# Editing a minibinder against a DUF6527 family protein

The target was a DUF6527 family protein from Alphaproteobacteria.

Target sequence: MRYQLTEIERFPAQIEPGVLYYSQEFKMCAHRCACGCGDVIQLPVDNQNYRITVGAKGVTLRPSIGNWNVCDAHYYITDGGVEWMPTWSAEQVAAGRAAEDARRDNYYARKATWSKRIKLWLVSLLSWFRRG

Starting binder: MSEREYRVRLAVSDTSPPVEAIATVIEEDDEIVRLRIEALESGDVYEAEVSRSFWLGARTFPLPRLDPRNIRGPRRVRRR

Structure prediction before any mutation:
């Protein structure tokens, strides 16, 4: 099975097999699982998540796709083709997820928590000054 | 003010089957959206964070899948 990249502004109602849809605005891609199960896989595209590159031979998506929730398919999309990988055990999936979660947690925590803590500190300071 | 509800499929782990749920936006800024997600059958309630750009794209699907690949969490909270 092969995938071709199609950049779009709006995702179609029906995701066609063999097409990797990418939206730069939404920083998101979608494709139907390579195993033929029909599941639509939606992935964030940025430096901390999935990355899309286009070479002379086709589109490459990294890291691998593991559709463990549905069919246990495990593959890379490389130069428009599918490189099949061994199915991981639940333990292996959990270990790989934990490493990715740590990176994502740092990203989200930095952007959200810093802003919230400053705002809460300012509100508390203002309330302190206005006490009667 | 009224909150919009969005039907989603939620997978609470990398290996759990997705279940239908209702997501509500409880907090957002320019970068992050925080969601309350209630599973329809079990009634379990979760909180999660997702990038704003991804959320805006995902909600254009009729039944988007939210899972640990695309959200932070989900974390279970008190159910009713």

Every structure and binding outcome here was predicted by computation, and none was measured.

## Round 1: glycine in place of Ser16, lysine in place of Pro17, isoleucine in place of Phe54

In the starting binder, the first template, the loop backbone at Ser16 hydrogen-bonded to target Asn69, which Pro17 grazed. Helical Phe54 lay against target Met28, Gln42, Leu43 and Pro44. The target was predicted to find the variant a looser partner. The pose shifted, Gly16 lost the bond, and Ile54 retained only target Met28 and Pro44, perhaps covering less of this patch than a ring could.

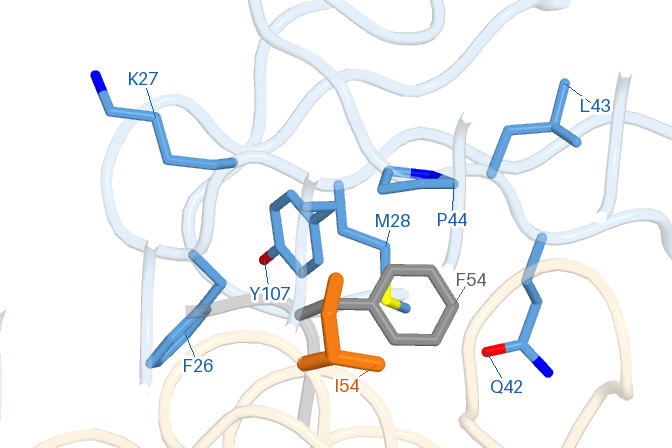
Isoleucine in place of Phe54 near target Met28 and Pro44, with the old side chain gray, the new one orange and target residues blue. The close-ups each come from a single predicted structure, whose polar contacts are dashed; only those that persist from model to model count as bonds in the text.

## Round 2: alanine in place of Ile32, leucine in place of Ser53, alanine in place of Pro68

Binder Ile32, on a strand, rested on target Tyr108, Ser53 hydrogen-bonded to the target Phe26 backbone, and Pro68 met target Arg97 and Arg104. Modelling suggested that these edits would compromise binding. Ala32 lost contact, and Leu53, lacking a hydroxyl, could not keep the bond. Either loss may have contributed.

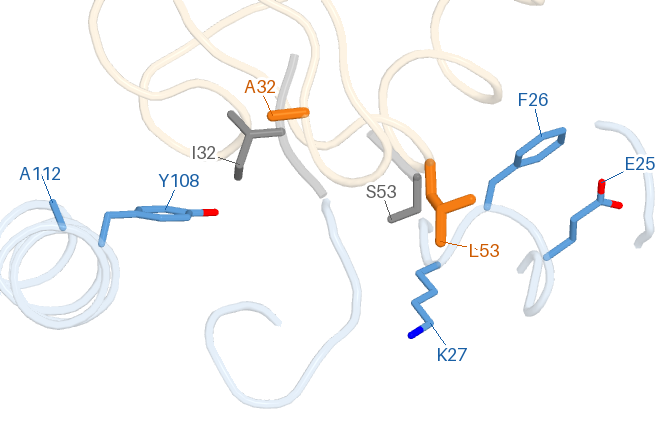
Leucine in place of Ser53 and alanine in place of Ile32, with target Phe26 and Tyr108.

## Round 3: tryptophan in place of Phe54, phenylalanine in place of Arg65, asparagine in place of Arg69

Besides Phe54, this round altered two loop arginines. Binder Arg65 formed a salt bridge with target Asp39, while Arg69 reached target Leu43, Gly66 and Arg104. The variant was predicted to bind worse. Trp54 missed target Leu43, Phe65 gave up the salt bridge, and the new asparagine, probably too short, only skimmed the surface.

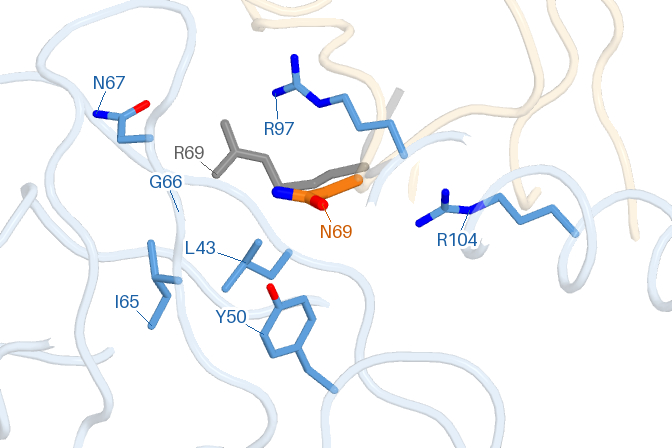
Asparagine in place of Arg69, with target Leu43, Gly66 and Arg104.

## Round 4: phenylalanine in place of Tyr6, leucine in place of Pro18

Binder Tyr6, on the first strand, had no stable target contact, whereas loop residue Pro18 leaned on target Asn69 and Val70. With both edits in place, computed binding was stronger, and this variant became the template. Phe6 also stayed clear of the target and Leu18 hardly met it, so the contacts did not explain the gain.

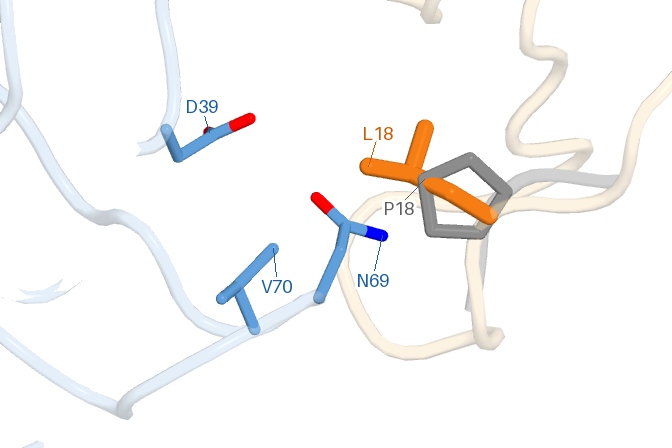
Leucine in place of Pro18, with target Asp39, Asn69 and Val70.

## Round 5: methionine in place of Ala11, alanine in place of Pro64, glycine in place of Pro68

All three positions lay in binder loops. Ala11 grazed target Asn69, Pro64 grazed target Gln42, and Pro68 pressed against target Arg97. On this prediction, the edits weakened binding. Met11 packed against target Asn69, but Gly68 left target Arg97, bonding through its backbone to target Arg104. Removing two prolines may have made their loop too flexible.

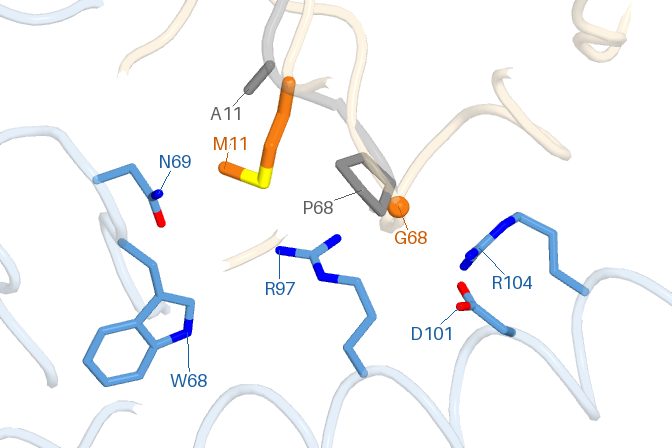
Glycine in place of Pro68 and methionine in place of Ala11, with target Asn69, Arg97 and Arg104.

## Round 6: tyrosine in place of Phe54, glutamate in place of Thr60, glutamine in place of Asn70

Binder Phe54 covered the patch around target Met28, and helical Thr60 brushed target Phe11. Loop residue Asn70 hydrogen-bonded to the target Gln42 backbone and touched target Pro44. The edits were predicted to render the binder less potent. Glu60 gained a salt bridge with target Arg10, but Tyr54 lost target Gln42 and Gln70 lost its bond, possibly because the longer amide fitted poorly.

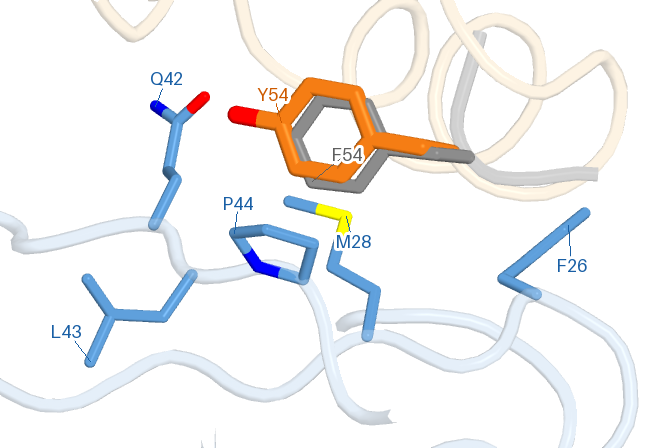
Tyrosine in place of Phe54 near target Met28 and Gln42, with the old binder laid onto the new pose.

## Round 7: glutamate in place of Asp14, asparagine in place of Arg69, glutamate in place of Ile71

Among these binder loop residues, Asp14 paired with target Arg97, Arg69 lay along target Leu43 and Tyr50, and the Ile71 backbone bonded to target Arg104. The target was expected to find this variant a far looser partner. The pose moved and all those contacts faded. Keeping the charge at binder position 14 did not preserve its salt bridge, and shortening Arg69 may have removed an anchor.

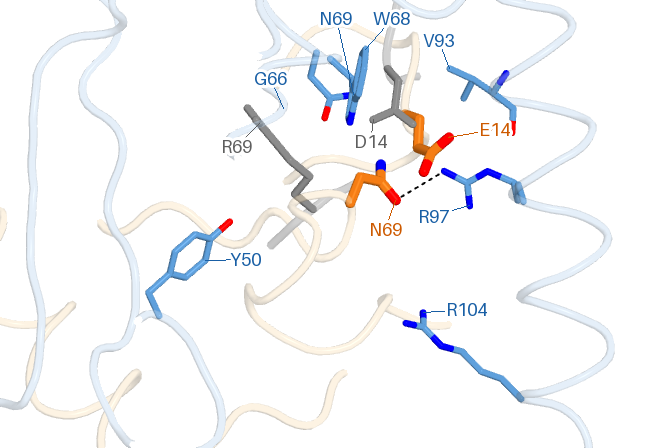
Asparagine in place of Arg69 and glutamate in place of Asp14, with target Tyr50 and Arg97.

## Round 8: leucine in place of Glu31, alanine in place of Ser53, alanine in place of Arg65

Binder loop residues Glu31 and Arg65 made salt bridges with target Lys111 and Asp39, respectively, and Ser53 bonded to target Phe26. Modelled binding was essentially untouched, and the template was retained. Both bridges and the serine's bond disappeared, suggesting that they were dispensable here. Leu31 and Ala53 still packed against the target, and Ala65 kept a backbone hydrogen bond to target Gln42.

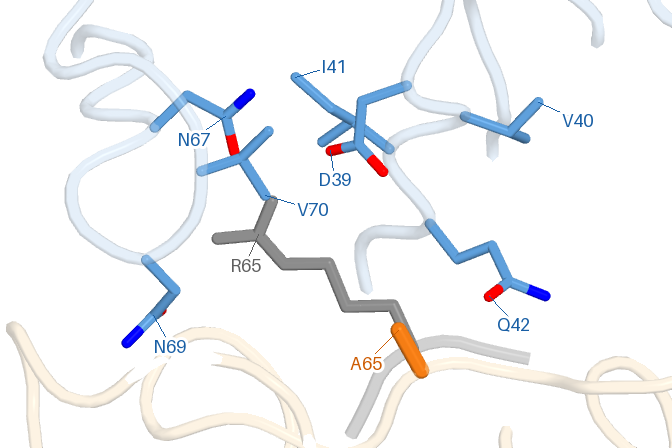
Alanine in place of Arg65, with target Asp39, Gln42 and Asn67.

## Round 9: glycine in place of Asp14, threonine in place of Glu31, serine in place of Val50

Binder Asp14 and Glu31 paired with target Arg97 and Lys111, while strand residue Val50 grazed target Tyr108. The variant was predicted to bind about as well as the template and was not adopted. Both salt bridges vanished, although Gly14 kept a backbone bond to target Asn69. Exposed charge pairs often contribute little because water competes for them, which may have applied here.

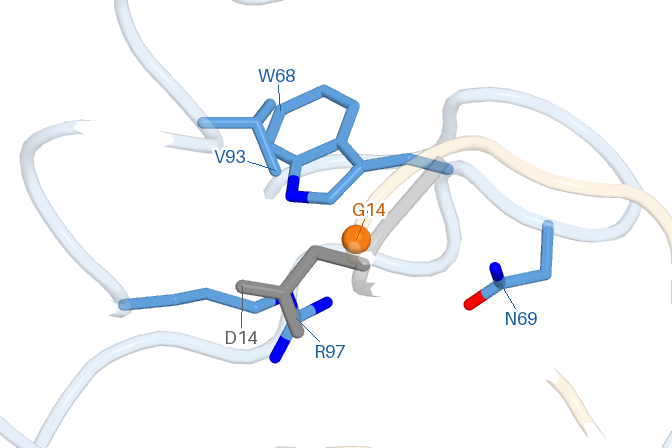
Glycine in place of Asp14, with target Asn69, Val93 and Arg97.

## Round 10: isoleucine in place of Glu49, tyrosine in place of Ser51, aspartate in place of Asn70

On the binder's fourth strand, Glu49 brushed target Tyr108 and the Ser51 backbone bonded to it. Binder Asn70 bonded to target Gln42. With these edits, computed binding was much weaker. The pose shifted, Ile49 and Tyr51 packed against target Tyr108, and Asp70 paired with target Arg104. Both original hydrogen bonds were lost, and the new contacts apparently did not compensate.

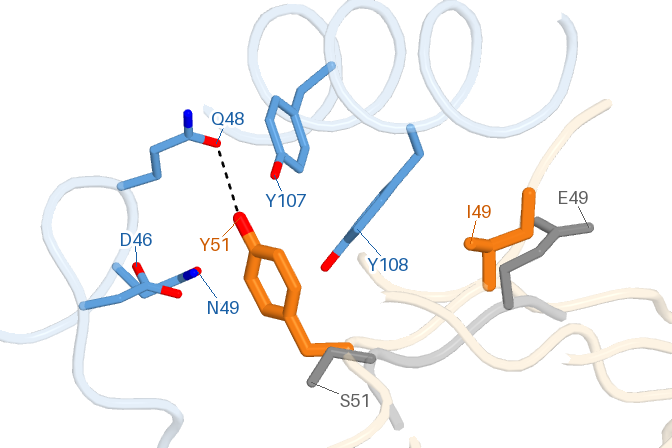
Tyrosine in place of Ser51 and isoleucine in place of Glu49, with target Gln48, Tyr107 and Tyr108.

## Round 11: proline in place of Glu31, phenylalanine in place of Pro64, glycine in place of Arg65

Binder Glu31 met target Lys111, Pro64 skimmed target Gln42, and Arg65 engaged target Asp39, Gln42, Asn67 and Asn69. The prediction was for far weaker binding. Pro31 lost contact, and Gly65 lost the backbone bond to target Gln42 that alanine had preserved. A flexible glycine beside a lost proline may have unsettled the loop.

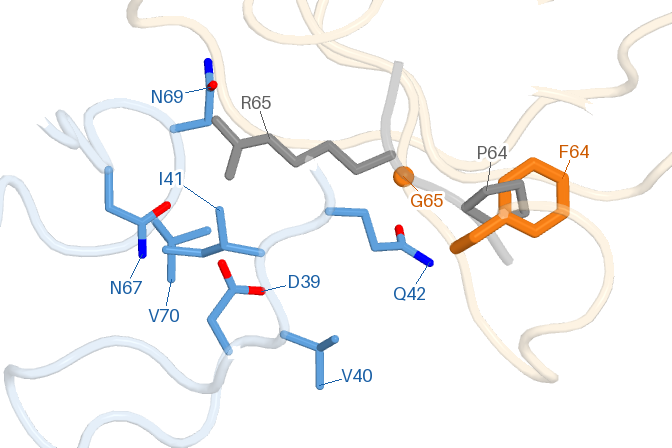
Glycine in place of Arg65 and phenylalanine in place of Pro64, with target Asp39 and Gln42.

## Round 12: glutamine in place of Thr60, leucine in place of Phe61, valine in place of Asp67

Binder Thr60 scarcely reached target Phe11. In the following loop, Phe61 sat among target Phe11, Ile15, Ala30, Val40 and Gln42, while Asp67 had no lasting contact. The edits were predicted to render the binder more potent, and this variant became the template. Gln60 packed against target Arg10, Phe11 and Phe26 and hydrogen-bonded to the Phe11 backbone. Leu61 kept target Phe11, Ile15 and Gln42, and Val67 grazed target Asn69. Glutamine's reach plausibly helped, though no edit was tested alone.

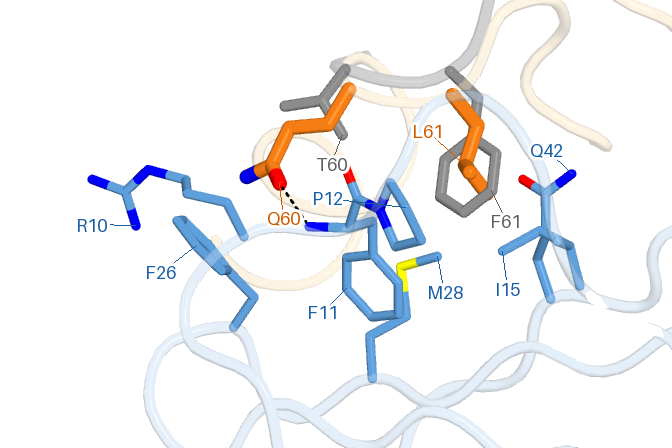
Leucine in place of Phe61 and glutamine in place of Thr60, with target Arg10, Phe11, Ile15 and Phe26.

## Round 13: leucine in place of Pro64, threonine in place of Asn70

Binder Pro64 lightly touched target Gln42, whose backbone bonded to Asn70 of the binder. The target was predicted to hold this variant more loosely. Leu64 added no contact, and Thr70 stayed against target Pro44 but lost the bond. Binder Arg65 also packed less extensively, suggesting that the loop needed the amide, the proline or both.

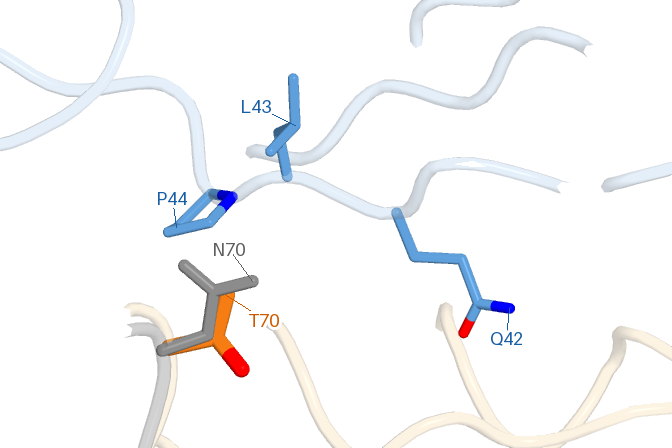
Threonine in place of Asn70, with target Gln42, Leu43 and Pro44.

## Round 14: aspartate in place of Leu18, isoleucine in place of Val67, methionine in place of Arg72

Binder Leu18 now rested on target Val70, Val67 brushed target Asn69, and loop residue Arg72 lay against target Tyr108. Modelled binding was severely compromised. Asp18 left target Val70, and neither Ile67 nor Met72 held a contact. A carboxylate probably suited the nonpolar valine poorly, and methionine lacked arginine's ability to stack a charge on an aromatic ring.

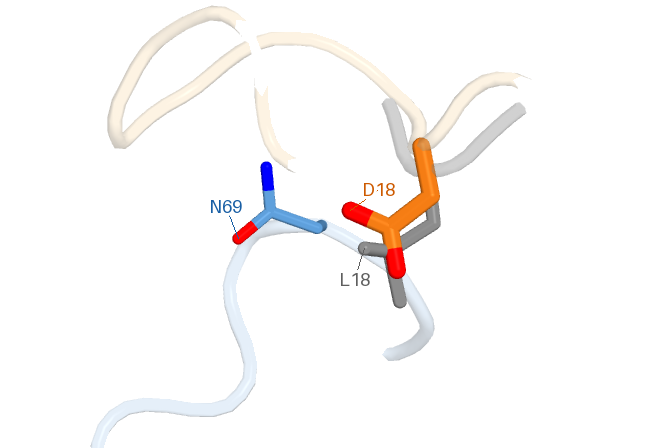
Aspartate in place of Leu18 near target Asn69, with the old binder laid onto the new pose.

## Round 15: methionine in place of Leu56, phenylalanine in place of Leu61, isoleucine in place of Pro62

Helical binder residue Leu56 touched target Phe26, Leu61 met target Phe11, Ile15 and Gln42, and Pro62 grazed target Ala13. The variant was predicted to bind worse. Met56 kept its contact and Phe61 reached more residues, but the pose shifted and binder Glu31 and Ile32 lost target Lys111 and Tyr108. The larger ring or the missing proline may have tilted the binder.

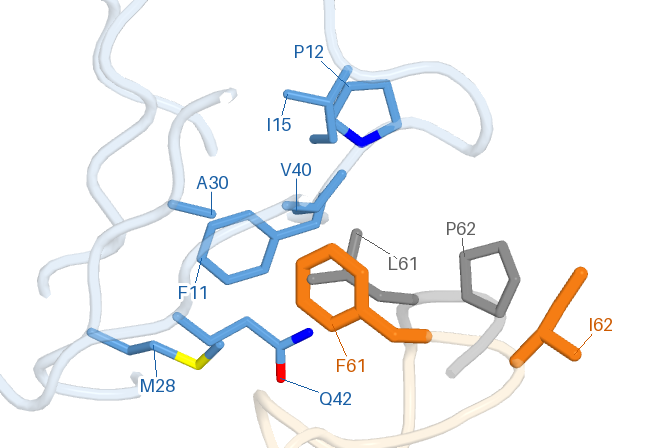
Phenylalanine in place of Leu61 and isoleucine in place of Pro62, with target Phe11, Ile15 and Met28.

## Round 16: isoleucine in place of Arg65, serine in place of Asn70

Binder Arg65 and Asn70 both hydrogen-bonded to target Gln42, and the arginine also paired with target Asp39. With both replaced, computed binding was far weaker. No reliable pose emerged, so new contacts could not be assigned. Disturbing both links to target Gln42 may have released the loop.

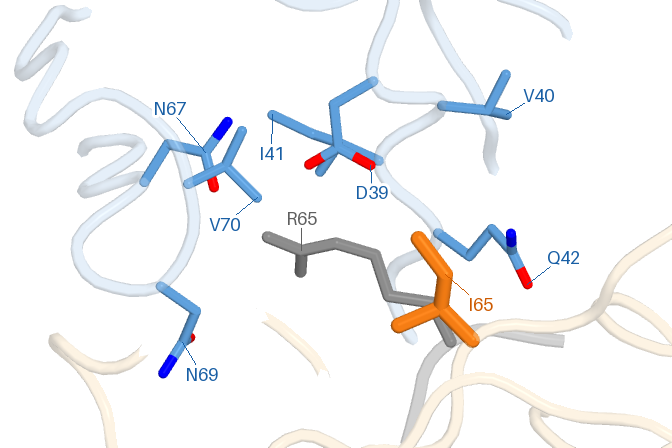
Isoleucine in place of Arg65 near target Asp39 and Gln42, with the variant laid onto the template's pose.

## The final design and the target's preferences

The best design came from round 12 and carried Phe6, Leu18, Gln60, Leu61 and Val67. It was predicted to bind far better than the starting binder, with a confidently modelled interface.

Final binder: MSEREFRVRLAVSDTSPLVEAIATVIEEDDEIVRLRIEALESGDVYEAEVSRSFWLGARQLPLPRLVPRNIRGPRRVRRR

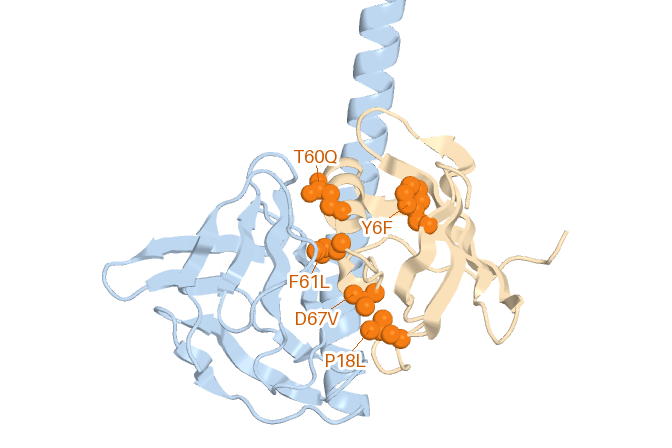
The final complex, with the target pale blue, the binder pale orange and side chains differing from the start as orange spheres.

Because edits came in groups, preferences at single positions remained inferences. The predictions favored nonpolar binder side chains on the target's hydrophobic surfaces: Phe54 on target Met28 and Pro44, Leu61 on target Phe11 and Ile15, Ile32 on target Tyr108, and Leu18 on target Val70. They also favored amides able to reach the target backbone, with binder Gln60 at target Phe11 and Asn70 at target Gln42, and long binder side chains, Arg69 and Arg72, against target Tyr50 and Tyr108.

The salt bridges of binder Asp14, Glu31 and Arg65 appeared expendable, provided the backbone at position 65 still bonded to target Gln42. The predictions favored avoiding variants that replaced binder Phe54, Arg69 or Asn70, removed the prolines at positions 62, 64 or 68, or added contacts at the price of shifting the pose.